# Fitting a nanobody to a bacterial polymerase beta domain

How can a binder cover exposed hydrocarbon while satisfying the charges and backbone groups around it? That is the problem at this site on a bacterial DNA polymerase beta domain protein, where a greasy helix lies beside a strand and acidic residues. Structures and binding changes here come from computer prediction, with no laboratory measurement behind them.

Target: MQSTDKLLKTLQDFKQKHAQEYGLLEIGLFGSVARGELKESSDVDVVIRIERPDLFLLAGLKSELEEVLQCPVDIVTYRENMNPFLKRRIDKEALYA

Starting nanobody: QVQLVESGGGLVQAGGSLRLSCAASGFSFRESVTYWYRQAPGKEREWVAAIDNRPGETRYADSVKGRFTISRDNAKNTVYLQMNSLKPEDTAVYYCNVVFLREDGRLVRYWGQGTQVTVSA

Modelled complex:
């Protein structure tokens, strides 16, 4: 698995290229990758904010991120009324591209 | 906990029909998108059809338009793929794939184990 800094650079490039296509407002890393606890086979936790959540669009986004990062990606959509424990964790530790 | 069970595959002659089923459990079926994919031997897995969690939203690959119909029965938590006018090139393992958002906001995707469809000339 690439380092956290390299993963962030990849997300930054991805955002720059695809933001309009997905209505992507923010994209970041959280969880073990954001804390620097990398394992070779770990999933990458990604938080996103998009203008209009759509399951077809989100499924496509997940697939494209997995292709670009070459690892499994867990996507969480950030919402003000999301699960409060997850929201606090993301607010505390997320690294945005 | 999440289970997807495909069924309805088999051997059929060209021009025939089959109906595949994907029975789902362990998640909020009404708030999910279901896909059918297929993979022929030696080829990459390819998308075939999709049905949205909203009524009436279906999509098809060009290779199956007019021949295949995807539908869902929310009471039975089941998605169907009606395959008509089958051709030998439709021979593949067909996979059900579901995507939904959990209550915690996490986007999750699950695959079934697949069901074999064989179309003889």
């Amino acid at each position: 698995m690439q380092s956290t800094d390299k993963l962030l650079k990849t997300l930054q490039d991805f955002k720059q290229k695809h933001a309009q296509e997905y209505g992507l407002l923010e994209i970041g890393l959280f969880g073990s990758v954001a804390r620097g606890e990398l394992k070779e086979s770990s999933d990458v936790d990604v938080v996103i904010r998009i203008e209009r959540p759509d399951l077809f669009l989100l499924a496509g986004l997940k697939s494209e991120l997995e292709e670009v990062l070459q690892c499994p990606v867990d996507i969480v959509t950030y919402r003000e009324n999301m699960n409060p424990f997850l929201k606090r964790r993301i607010d505390k530790e997320a690294l945005y591209a | 906990q999440v289970q997807l069970v495909e069924s309805g595959g088999g051997l059929v002659q060209a021009g025939g029909s089959l109906r595949l089923s994907c029975a789902a459990s362990g998640f909020s079926f009404r708030e999910s998108v279901t896909y059918w994919y297929r993979q022929a031997p030696g080829k990459e897995r390819e998308w075939v059809a999709a049905i949205d969690n909203r009524p009436g939203e279906t999509r098809y690959a060009d290779s199956v338009k007019g021949r295949f119909t995807i539908s869902r029965d929310n009471a039975k938590n089941t998605v169907y793929l009606q395959m008509n006018s089958l051709k030998p090139e439709d021979t593949a393992v067909y996979y059900c794939n579901v995507v939904f958002l959990r209550e915690d906001g996490r986007l999750v995707r699950y695959w079934g184990q697949g069901t074999q469809v064989t179309v003889s000339a």

Numbering runs sequentially along each chain, not by an antibody scheme. Initially, the nanobody's CDR1 and CDR2 loops surround the target's Phe56, while CDR3 pairs with the target's strand at Ile75 and Thr77. Each variant mutates the incumbent, the best nanobody so far, and is compared with it.

## 1. E31K+T34I+D52N+V99H

Problem: What does E31K+T34I+D52N+V99H, spanning all three loops, do?

Solution: Predicted binding is reduced, and no reliable pose emerges. Asp52 originally lies against the target's Phe56 and Val99 against its Ala59. A more polar histidine may suit that spot poorly, but the four mutations cannot be separated.

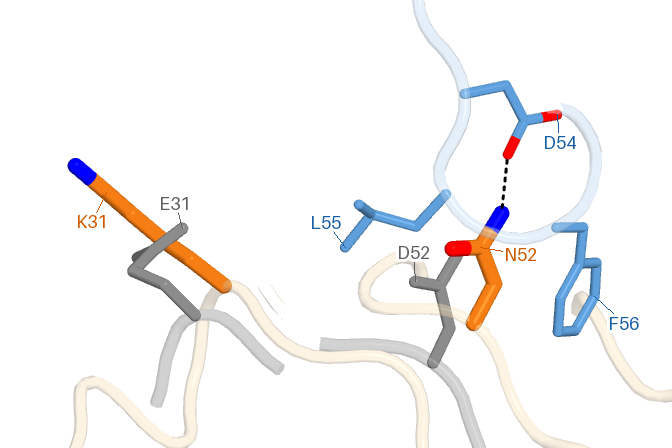
D52N and E31K near the target's Asp54, Leu55 and Phe56, with old side chains gray, new ones orange and target residues blue. Here and below, any dashes link polar atoms that lie close in one sampled model; the description keeps to bonds found in a majority of the models.

## 2. P55K

Problem: How does P55K in CDR2 fare?

Solution: Predicted affinity increases greatly, making this the incumbent. Proline has no steady contact, whereas lysine grazes the target's Asp54, and the binder's Glu57 now meets the target's Phe56. Charge attraction and a freer backbone may both contribute.

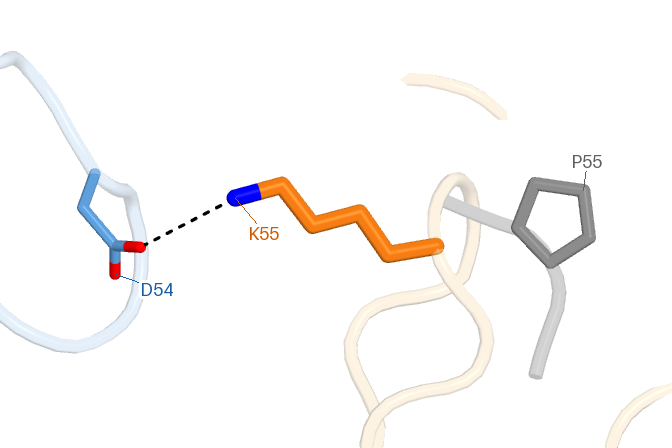
P55K beside the target's Asp54.

## 3. S32A+Y35K+E103R+G105S

Problem: What follows from S32A+Y35K+E103R+G105S in CDR1 and CDR3?

Solution: The modelled interaction gets weaker. Lys35 fails to replace tyrosine's packing against the target's Phe56 and Ala59. Hydrogen bonds from position 103 to the target's Arg79 and from 105 to its Thr77 disappear, though the backbone pairing survives. These losses may outweigh a new salt bridge between the binder's Arg109 and the target's Glu66.

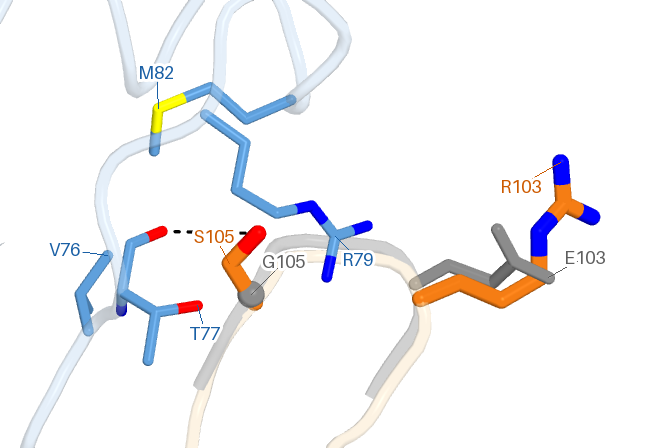
G105S and E103R near the target's Thr77 and Arg79.

## 4. K55A

Problem: What happens when K55A trims the CDR2 lysine?

Solution: Predicted affinity decreases. The light contact with the target's Asp54 vanishes, and the binder's Leu101 leaves the target's Leu58. Since alanine also avoids proline's backbone constraint, the lysine side chain itself appears useful.

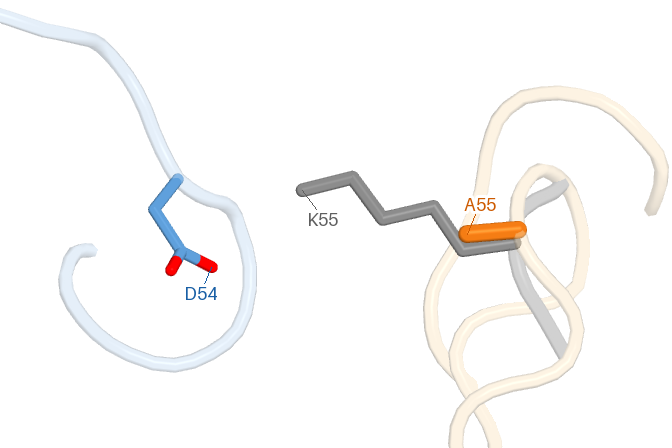
K55A beside the target's Asp54.

## 5. E31R+V33L+N53L+R102D

Problem: How does the interface respond to E31R+V33L+N53L+R102D?

Solution: Predicted binding is improved, and all four mutations carry forward. Leu33 covers the target's Leu55 and Phe56 as valine does, with more hydrocarbon. Arg31 only brushes the target, while Leu53 and Asp102 make no steady contact. The binder's Asp104 gains a hydrogen bond to the target's Asn83, but packing by binder residues 35, 99 and 101 loosens. No single mutation can be credited.

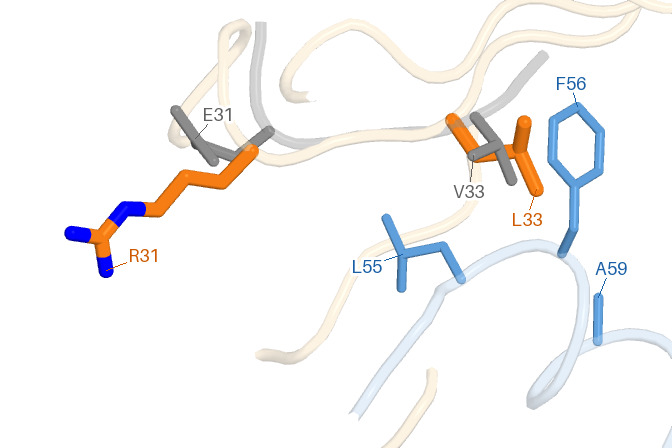
V33L and E31R near the target's Leu55, Phe56 and Ala59.

## 6. S32R

Problem: What comes of placing a long, charged side chain in CDR1 with S32R?

Solution: The modelled interaction gets much weaker. Serine and arginine both just skim the target's Leu55, so the contacts offer no explanation.

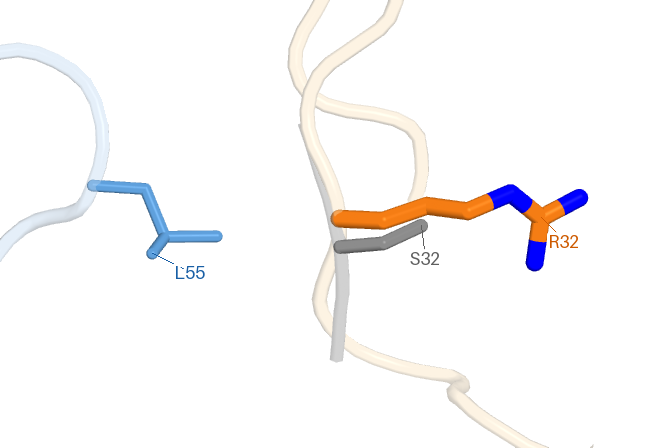
S32R beside the target's Leu55.

## 7. Y35L+R59L+L107G+R109V

Problem: Where does Y35L+R59L+L107G+R109V lead?

Solution: Predicted affinity falls sharply, with no dependable pose. In the incumbent, Arg59 flanks the target's Phe56, and Leu107 rests against its Leu58 and Lys62. Glycine removes that leucine side chain entirely, a plausible cost, though three other mutations accompany it.

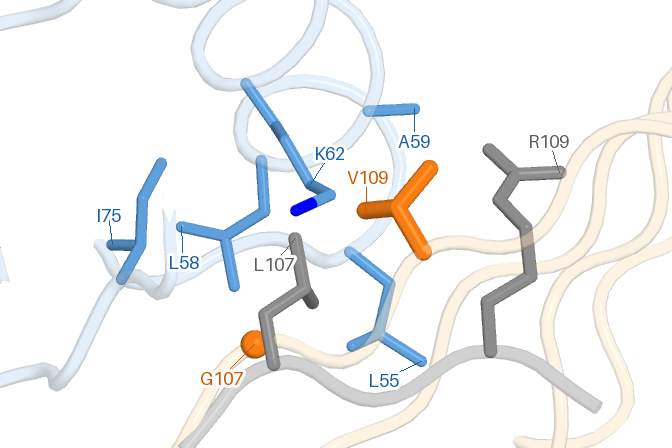
L107G and R109V near the target's Leu58, Ala59, Lys62 and Ile75.

## 8. K55N+E57T+V99M+L101T

Problem: What is the effect of K55N+E57T+V99M+L101T?

Solution: Predicted binding is greatly reduced. In the present incumbent, Lys55 forms a salt bridge with the target's Asp54, which neutral asparagine loses. Smaller, polar Thr101 hardly reaches the target's Leu58. Thr57 keeps contact with the target's Phe56 and Met99 reaches its Ala59, apparently without compensating.

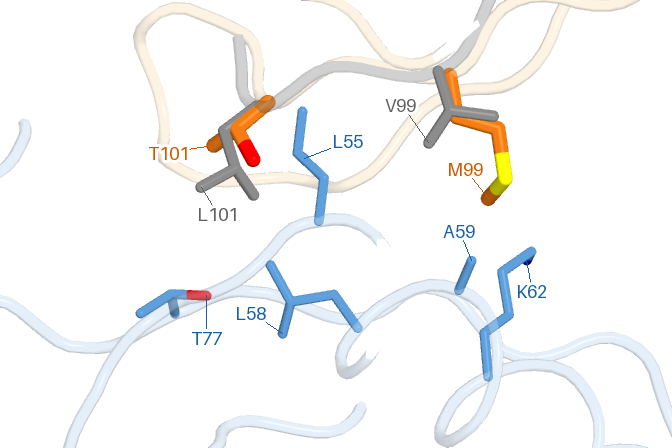
L101T and V99M near the target's Leu55, Leu58 and Ala59.

## 9. L107W

Problem: How does L107W in CDR3 affect binding?

Solution: The modelled interaction weakens severely, and the pose becomes uncertain. Leucine fits against the target's Leu58 and Lys62 while its backbone hydrogen-bonds to the target's Ile75. Tryptophan is probably too bulky to preserve both arrangements.

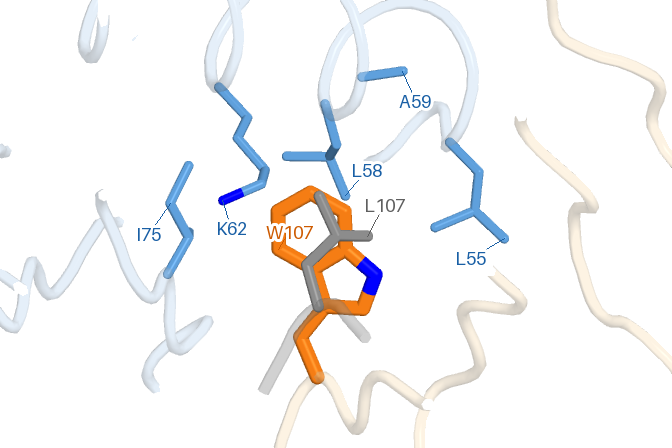
L107W near the target's Leu58, Lys62 and Ile75.

## 10. D52N+K55G+V99F+G105D

Problem: What results from D52N+K55G+V99F+G105D?

Solution: Predicted affinity decreases steeply, despite new contacts. On the target, Asn52 hydrogen-bonds to Asp54, Phe99 reaches Ala59 and Lys62, and Asp105 pairs with Arg79. However, binder positions 55 and 106 lose their salt bridges to the target's Asp54 and Asp74, respectively. Removing the lysine or giving position 105 a side chain may be responsible, but neither is isolated.

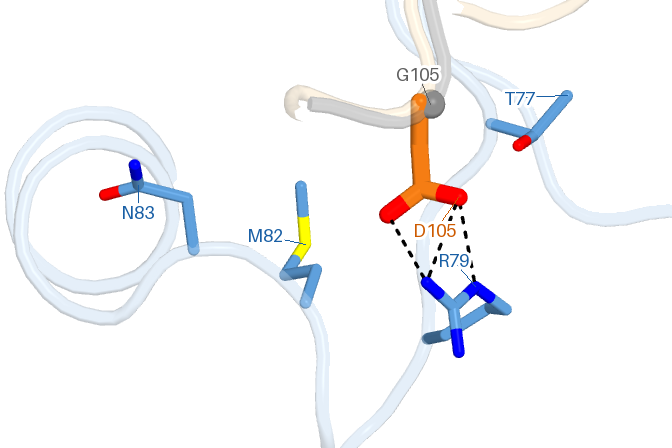
G105D near the target's Thr77 and Arg79.

## 11. G105S+R106N

Problem: What does G105S+R106N do along the paired strand?

Solution: Predicted binding is strongly reduced. Ser105 keeps the backbone pairing with the target's Thr77, loses another bond to it, and adds one to its Arg79. Asn106 gives up arginine's salt bridges to the target's Asp45 and Asp74 and most contact with its Val76. A short, neutral side chain seems ill suited to this acidic patch.

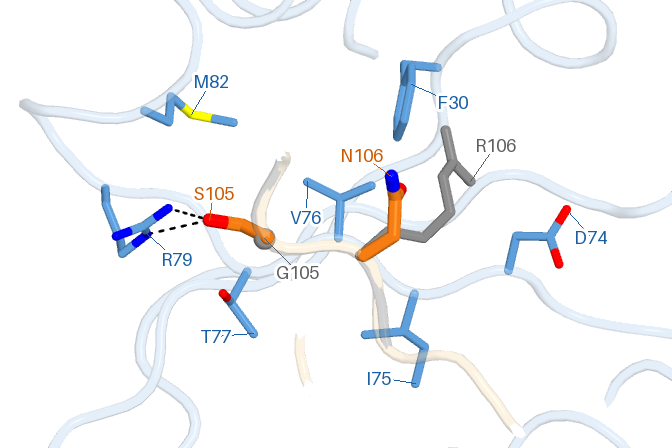
G105S and R106N near the target's Asp74, Val76, Thr77 and Arg79.

## 12. S32I

Problem: How does a branched hydrocarbon in CDR1, S32I, fare?

Solution: Predicted affinity drops markedly. Isoleucine, like serine, scarcely meets the target's Leu55. The contacts are uninformative, but together with S32R this suggests that the loop accommodates bulk poorly here.

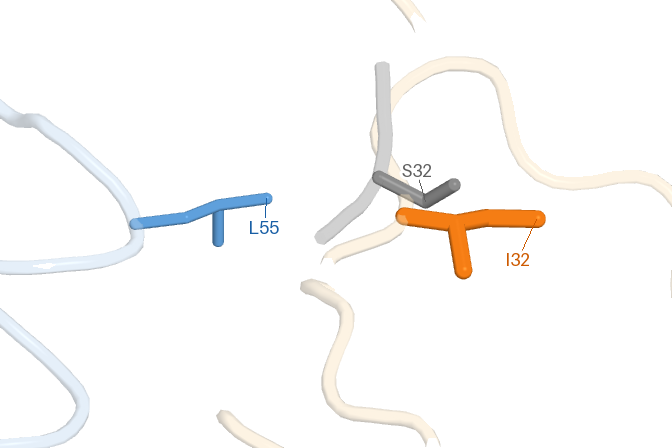
S32I beside the target's Leu55.

## 13. I51P+R109N

Problem: What follows from I51P+R109N at the interface's margins?

Solution: The modelled interaction becomes far weaker, with no trustworthy pose. The incumbent's Ile51 and Arg109 only graze the target's Phe56 and Ala59, respectively. Proline might distort the backbone supporting CDR2, although R109N could also contribute.

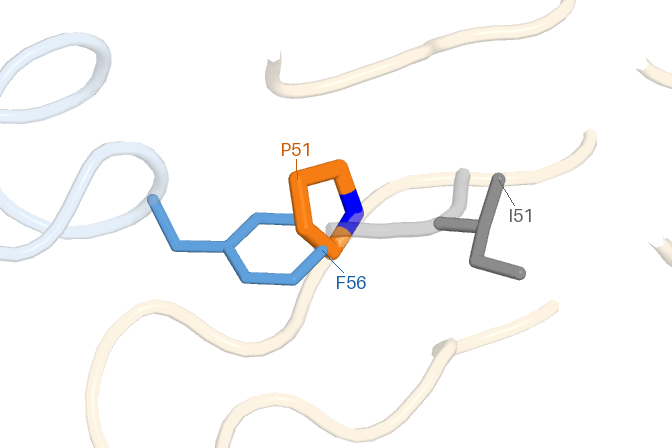
I51P near the target's Phe56, with the variant laid onto the earlier design's pose.

## 14. L33V+V99A+L101V+R109E

Problem: What happens with L33V+V99A+L101V+R109E?

Solution: Predicted binding is heavily reduced, and the nanobody cannot be placed reliably. Three hydrophobic side chains shrink, including Leu33 over the target's Leu55 and Phe56 and Leu101 against its Leu58. Thinner coverage of the helix is a plausible cause, confounded by the charge reversal at 109.

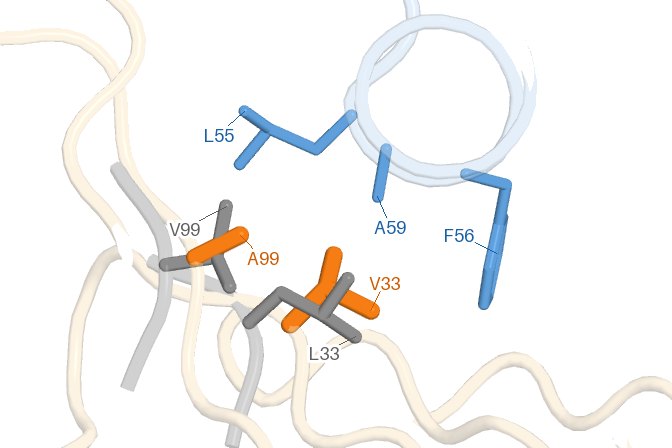
L33V and V99A near the target's Leu55, Phe56 and Ala59.

## 15. D104E

Problem: What does one extra methylene in CDR3, D104E, change?

Solution: Predicted affinity decreases. Aspartate hydrogen-bonds to the target's Asn83 and sits against its Leu86, whereas glutamate makes only glancing contacts. The charge is the same, so length probably matters.

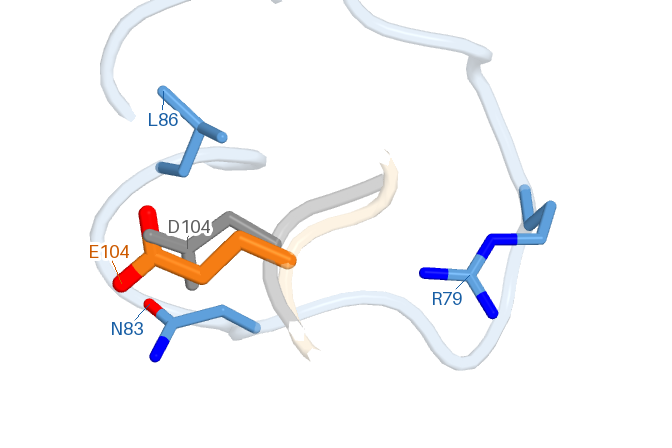
D104E near the target's Arg79, Asn83 and Leu86.

## 16. D52N+R106A

Problem: How does removing two opposite charges with D52N+R106A turn out?

Solution: The modelled interaction gets much weaker, and no convincing pose remains. Asparagine should ease repulsion from the target's Asp54, but alanine cannot provide Arg106's salt bridges or its packing against the target's Val76. That loss seems the likelier cause, though every variant containing D52N also has lower predicted affinity.

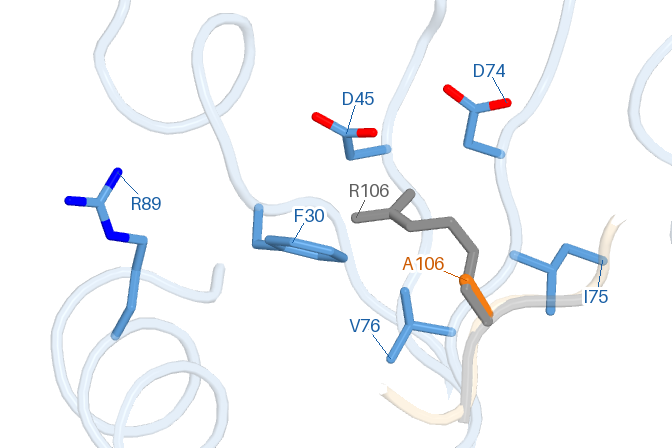
R106A near the target's Asp45, Asp74 and Val76.

## 17. T34V+V99F

Problem: What is the outcome of T34V+V99F?

Solution: Predicted affinity increases, and this variant becomes the incumbent. Val99 only skims the target's Leu55, whereas phenylalanine lies against its Ala59 and Lys62. Position 34 stays out of steady contact. The ring plausibly helps, but it also appears in variant 10, and T34V could act indirectly. The binder's Arg106 loses its bridge to the target's Asp74, suggesting that this bridge is dispensable.

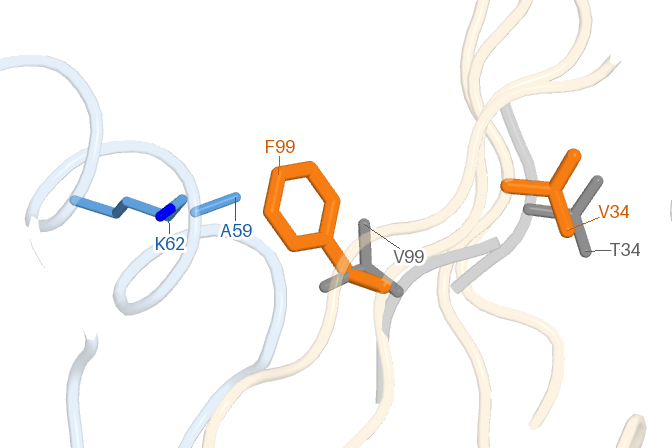
V99F and T34V with the target's Ala59 and Lys62.

## 18. L101Y

Problem: How does an aromatic ring at L101Y affect CDR3?

Solution: Predicted binding is sharply reduced. Tyrosine keeps leucine's contact with the target's Leu58, adds its Leu55, and hydrogen-bonds to its Thr77. Yet the binder's Gly105 loses its bonds to that threonine, and Asp104 leaves the target's Leu86. The ring appears to push the loop off the strand.

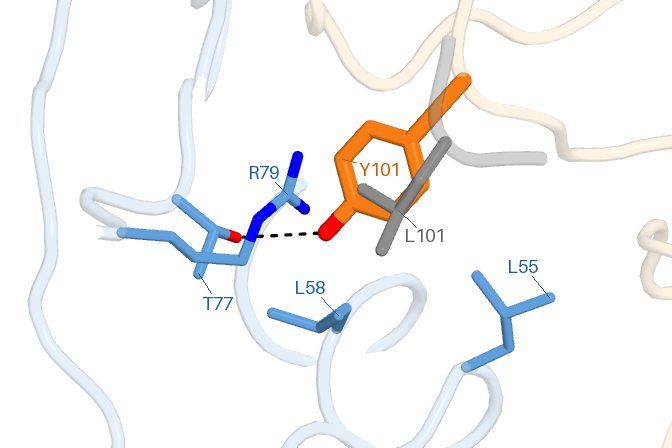
L101Y near the target's Leu55, Leu58 and Thr77.

## What this target wants

Variant 17 is the best overall, with a confidently modelled interface and far stronger predicted binding than the start. It carries E31R+V33L+T34V+N53L+P55K+V99F+R102D.

Final nanobody: QVQLVESGGGLVQAGGSLRLSCAASGFSFRRSLVYWYRQAPGKEREWVAAIDLRKGETRYADSVKGRFTISRDNAKNTVYLQMNSLKPEDTAVYYCNVFFLDEDGRLVRYWGQGTQVTVSA

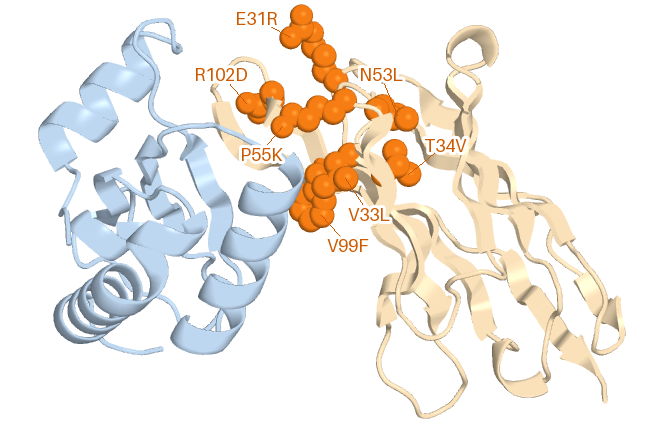
The final complex, with the target pale blue, the binder pale orange and side chains that differ from the start as orange spheres.

The predictions favor close-fitting coverage of the target's helix. Binder residues Leu33, Tyr35, Ala50, Asp52, Glu57 and Arg59 surround its Phe56, Phe99 covers its Ala59 and Lys62, and leucines at 101 and 107 meet its Leu58.

Around that core, they favor positive side chains at binder positions 55 and 106, facing the target's Asp54 and Asp45, and a short aspartate at 104 for its Asn83. The backbones of the binder's Gly105 and Leu107 should stay paired with the target's Thr77 and Ile75.

They disfavor bulk at binder position 32, large rings at 101 or 107, and removal of the positive charge at 55 or 106. Added contacts appear to be a poor trade when they disturb the strand pairing.